Reading the interface between a minibinder and a DM2 domain

The surface this binder covers is mostly helical, with aromatic and methionine side chains among lysines and arginines. It belongs to a DM2 domain-containing protein from Hyphomicrobiales, and the 76-residue minibinder meets it mainly through its first two helices. All structures and binding effects here are computed predictions, not experimental measurements.

Target sequence: MPTKTTDGKAGAKKAAAKPATKKAAGSKPNALQQPLQPSKELAAIVGSDPLPRGEVVSKMWDYIKKNNLQNPENKREIIADDKLKPIFGKPKVTMFEMNKHLAQHLK

Starting binder sequence: SPEEAEERLLRGIELVHSQFVGIAERLLSPRFYDAFMRESEEAVDRAGISSLAEMRRVRRIFARVLRRVLARAAAQ

Structure prediction before any mutation:
């Protein structure tokens, strides 16, 4: 049987390679690209659909700015409102401590 | 504006920190994870980061803190 029967496998392998090549163009998987499931409490702010960690951080800052939750005397300190209190477990956190709490609420 | 520049700086630092928090959470037991969290904040505070141009320095600071804490954990 000559090669004209195909190697239709070559075509199939081309299709598989092209999708992988597109994913590689988006760079290798990393923590910022991996979708993570928000907890019920976090979902009240960022939505309930899985999303990348970088997007969670962006949405949290948008929420903080919109609601004026930065301490005016120390912009690195976040004052919890009613939605943030169950996430932080206390009335104030630094932005670094906020990342600790966000990580606990993303799986 | 100066306020917008400060906001972008804080968001940039937060984003870089979040990457290292994800790594630290996978690699460190709770005691050492808490040490990483405390020491990374202290290191950035001491460094006096004032501009987005310094994000490579911020990344190097967090990487150094993580390596130091990992070394302590491995010595247990």

Each trial mutates the working design, the best binder so far, and is compared with it.

Trial 1. Does E7W+E14F leave binding better or worse? Result: Worse, by prediction. In binder helix 1, Trp7 reaches target Trp61 but gives up the salt bridge to Lys65, while Phe14 loses touch with target Val57. Binder Arg11 also loses its bridge to target Asp62. Lost charge pairing may be the cost, though neither mutation is tested alone.

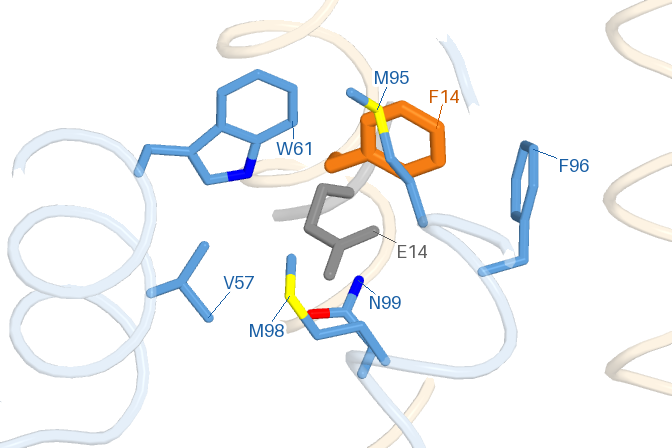
E14F near target Trp61 and Met95, with the old side chain gray, the new one orange and target residues blue. Only one of the repeated predictions is pictured each time, with dashes for its possible hydrogen bonds; the text counts only contacts that most of the models share.

Trial 2. Does L15N+H17Y compromise binding? Result: Yes, predicted binding suffers. In helix 1, Tyr17 still lies against target Phe96 but lacks the histidine's hydrogen bond to Asn99. Polar Asn15 loses the leucine's faint contact with target Val57. Either change could be responsible.

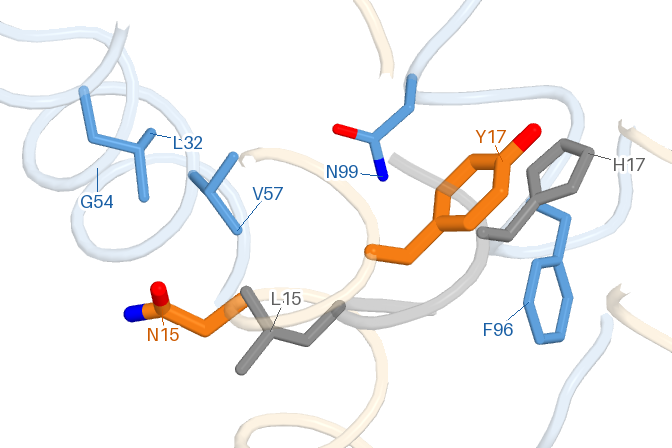
L15N+H17Y with target Gly54, Val57, Phe96 and Asn99.

Trial 3. What does E7Y+E14W do to binding? Result: It greatly impairs modelled binding. Trp14 reaches further than glutamate, adding target Met60, Ile64 and Met98 and a hydrogen bond to the Met95 backbone. Yet the salt bridges from binder positions 7 and 11 vanish again. Extra contact need not make a better interface.

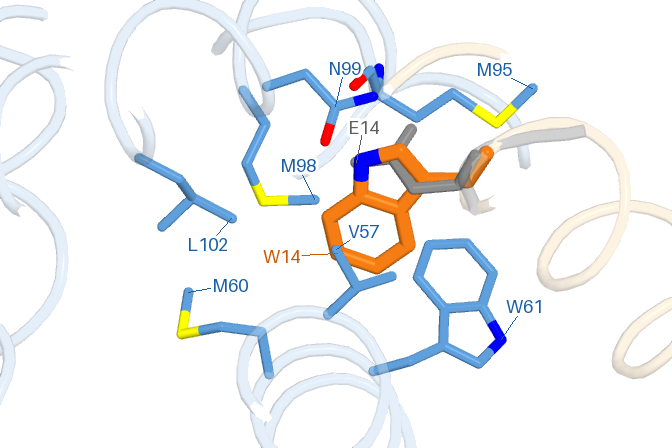
E14W among target Met60, Trp61, Met95 and Met98.

Trial 4. Does E7D improve binding? Result: Yes, it is predicted to. The shorter Asp7 keeps the salt bridge to target Lys65 and adds one to Lys75 in a target loop. An acid that serves both lysines plausibly explains the gain. E7D joins the working design.

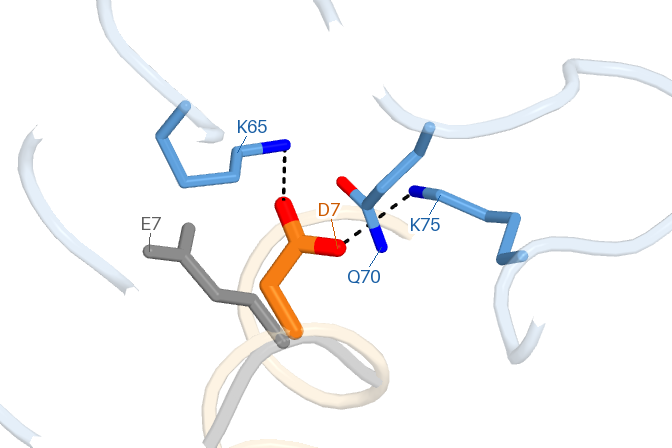
E7D with target Lys65, Gln70 and Lys75.

Trial 5. Is binding better or worse with L15T? Result: Far worse, in the prediction. In the working design, Leu15 rests on Gly54 and Val57 of a target helix, whereas threonine only grazes Val57. Glycine has no side chain to reach out with, so covering this patch probably takes leucine's length and nonpolar surface.

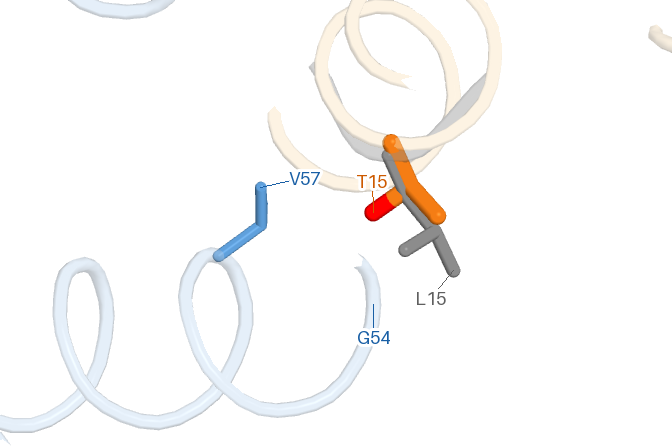
L15T opposite target Gly54 and Val57.

Trial 6. Does E14S compromise binding? Result: No, it is a predicted improvement. Ser14 gives up the glutamate's contacts with target Val57 and Met95, but gains hydrogen bonds to Trp61 and Asn99 and keeps its backbone bond to Asn99. A small hydroxyl likely suits this largely nonpolar spot better than a charge. E14S is carried forward.

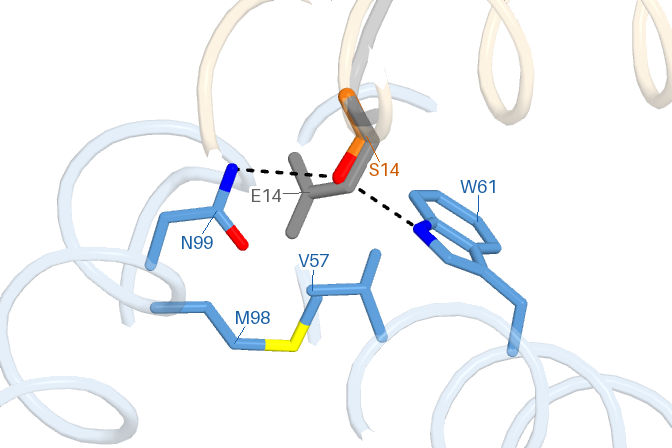
E14S near target Trp61 and Asn99, with the old binder laid onto the new pose.

Trial 7. What does H17Y do on its own? Result: It leaves computed binding about unchanged. Tyrosine keeps a ring against target Phe96 and touches Asn99, though without the histidine's hydrogen bond. This points to L15N as the likelier cause in trial 2, although the working design has since changed. His17 stays.

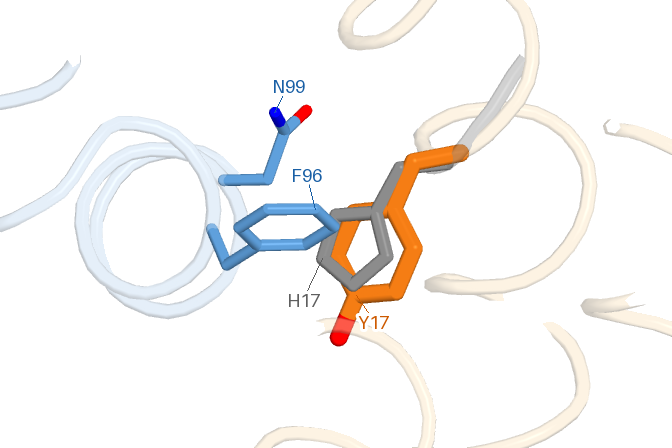
H17Y beside target Phe96 and Asn99.

Trial 8. Does E25Q improve binding? Result: No, the prediction is roughly neutral. This helix 1 position trades a salt bridge with target Arg53 for contact with Ala103 and a hydrogen bond to its backbone. The exchange appears even, and Glu25 stays.

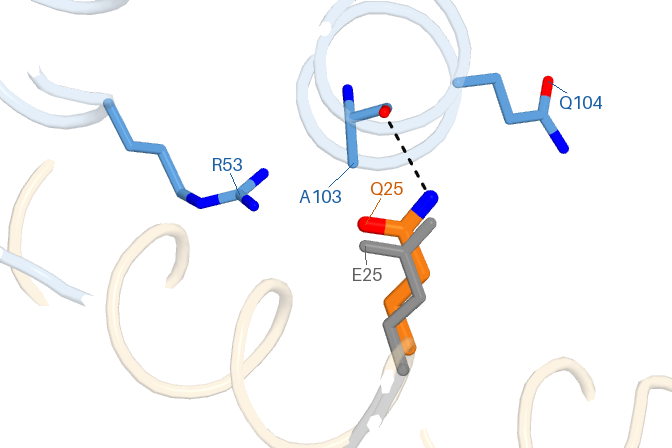
E25Q with target Arg53, Ala103 and Gln104.

Trial 9. Does L10F+S14T leave binding better or worse? Result: Neither; modelled binding looks about equal. In helix 1, Phe10 adds target Trp61 and Arg76 to the leucine's contacts. Thr14 reaches target Val57 but loses the side-chain hydrogen bond to Asn99, and binder Asp7 parts from target Lys75. Gains and losses may cancel, and neither mutation is kept.

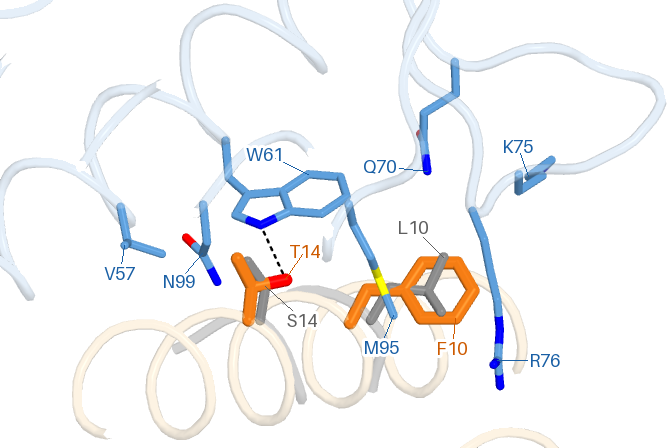
L10F+S14T among target Val57, Trp61, Lys75, Arg76 and Asn99.

Trial 10. Does D34L compromise binding? Result: No, it is predicted to match the working design. Asp34 in helix 2 forms a salt bridge with target Lys100, which leucine merely brushes. That bridge seems to contribute little, perhaps because water competes for both charges. Asp34 remains.

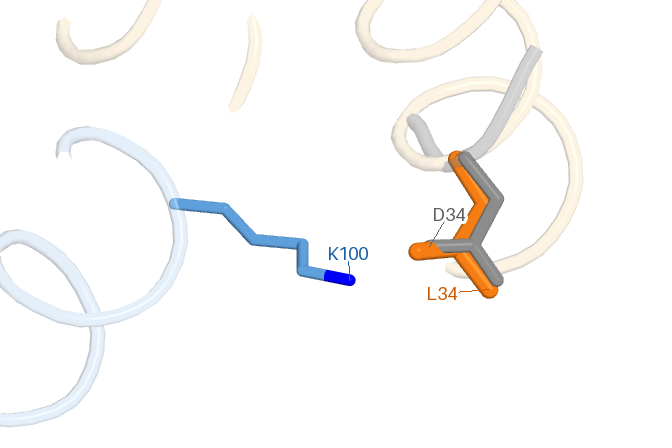
D34L next to target Lys100.

Trial 11. What does M37V+D45E do to binding? Result: It enhances predicted binding. In helix 2, Val37 touches target Lys100 as methionine does, while the longer Glu45 keeps the salt bridge to target Arg76 and now also lies against it. Binder Tyr33 gains a hydrogen bond to the target's Lys100 backbone. The helix may sit more snugly, but neither mutation can take the credit alone. Both are carried forward.

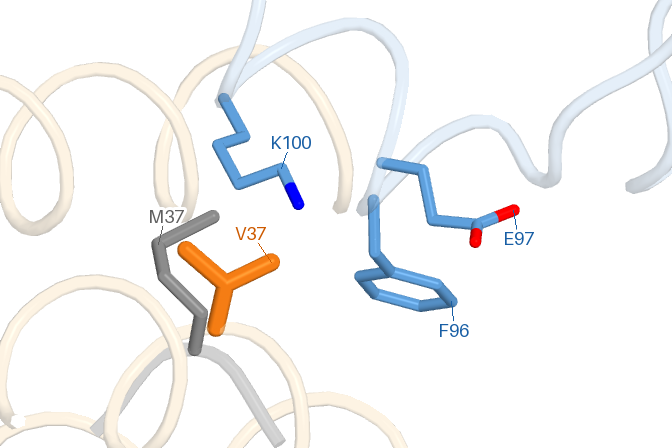
M37V with target Phe96, Glu97 and Lys100.

Trial 12. Does L10V improve binding? Result: No, the computed effect is roughly neutral. Valine keeps target Met95 and meets Trp61, but lets go of Lys75 and Arg76. A new salt bridge from binder Glu3 to target Lys75 may compensate. Leu10 stays.

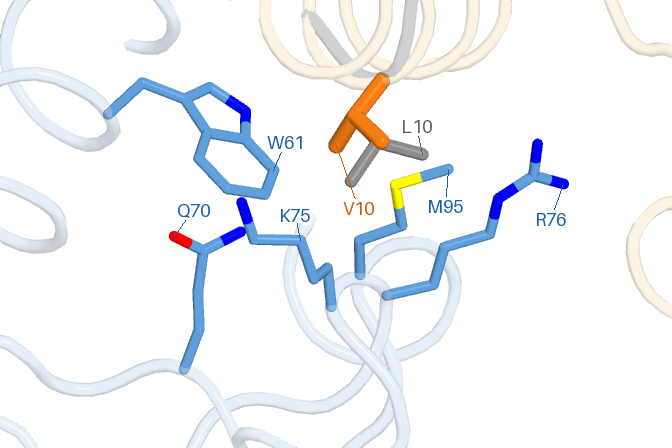
L10V among target Trp61, Lys75, Arg76 and Met95.

Trial 13. Is binding better or worse with E6Q? Result: Neither; it is expected to be about equal. Both glutamate and glutamine at this helix 1 position only skim target Lys75, so removing the charge seems to disturb little. Glu6 is retained.

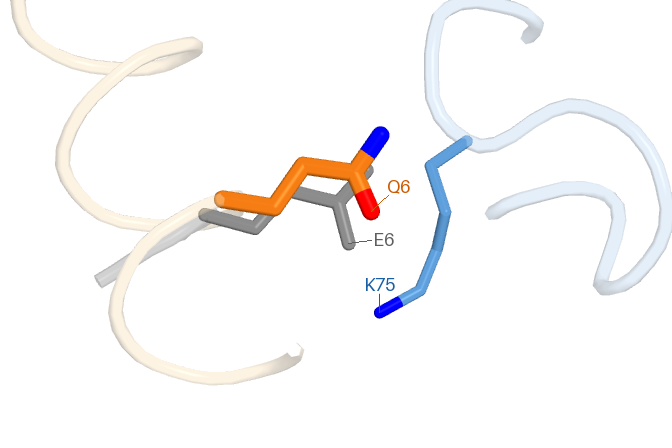
E6Q near target Lys75.

Trial 14. Does E25Q compromise binding in the present working design? Result: No, predicted binding matches it. Glu25 now touches target Ala103 and has no bridge to Arg53 to lose. Glutamine adds a hydrogen bond to the Ala103 backbone without evident benefit, and is again set aside.

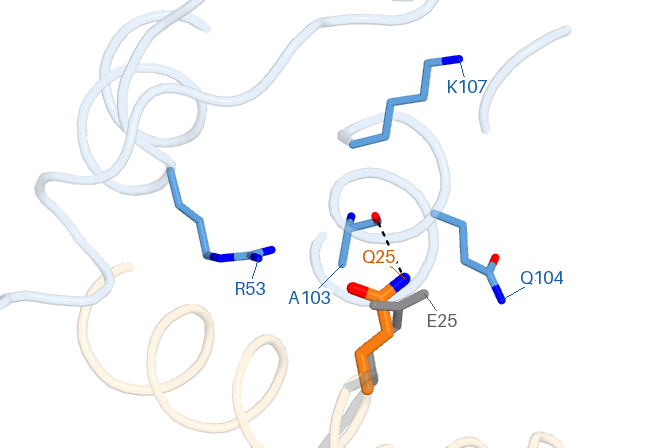
E25Q with target Arg53, Ala103, Gln104 and Lys107.

Trial 15. What does V37Q do to binding? Result: It impairs binding in the model. Glutamine still touches target Lys100, but binder Tyr33 loses its hydrogen bond to that residue's backbone and its contact with target Gln104. The longer, polar side chain may unsettle this stretch of helix 2. Val37 stays.

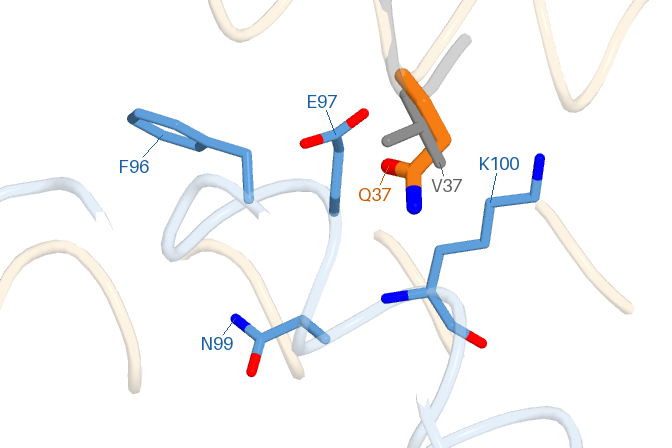
V37Q with target Phe96, Glu97, Asn99 and Lys100.

Trial 16. Does Y33L improve binding? Result: No, it is predicted to be roughly neutral. Leucine stays against target Lys100 but loses the tyrosine's hydrogen bond and its contact with Gln104. Binder Glu45 also loses its bridge to target Arg76, while binder Ser18 and Val37 gain contacts that may offset this. The lost Tyr33 contacts alone therefore seem unable to explain trial 15. Tyr33 is kept.

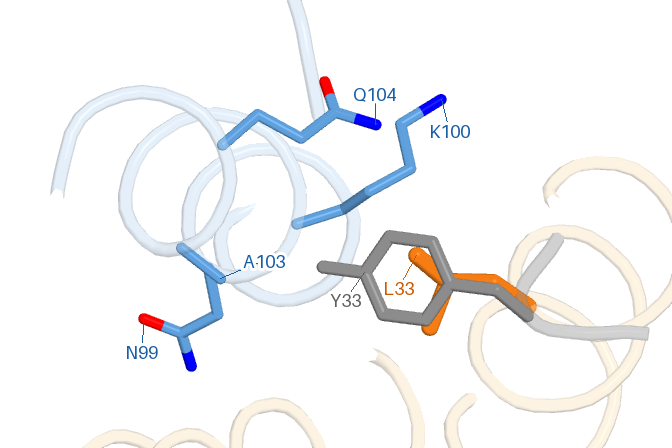
Y33L beside target Lys100, Ala103 and Gln104.

The best design of the series carries E7D+E14S+M37V+D45E. It is predicted to bind far better than the start, and its interface is modelled with confidence.

Final binder sequence: SPEEAEDRLLRGISLVHSQFVGIAERLLSPRFYDAFVRESEEAVERAGISSLAEMRRVRRIFARVLRRVLARAAAQ

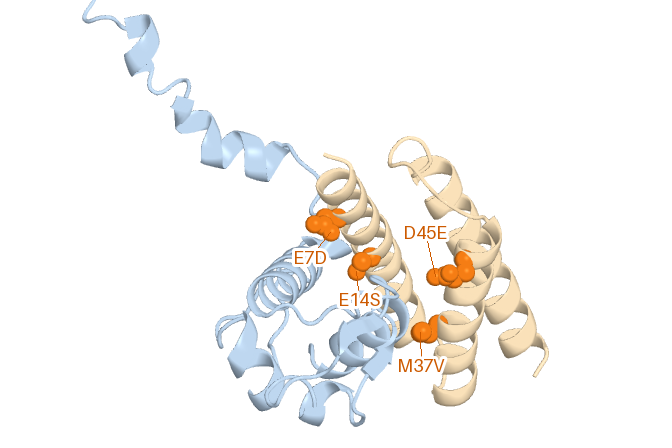
The whole final complex, with the target pale blue, the binder pale orange and side chains that differ from the start as orange spheres.

On binder helix 1, the predictions favor a short acid at position 7 for target Lys65 and Lys75, a small hydroxyl at 14 for target Trp61 and Asn99, and leucine at 15 over target Gly54 and Val57. On helix 2, they favor valine at 37 together with glutamate at 45, facing target Lys100 and Arg76. Binder Arg11 pairs with target Asp62, and binder Ile13, Glu41 and Val44 surround target Phe96, though no trial mutates these residues.

Binder positions 6, 10, 17, 25, 33 and 34 appear to tolerate the substitutions tried. The predictions argue against large aromatics placed together at 7 and 14, a small polar residue at 15, and glutamine at 37.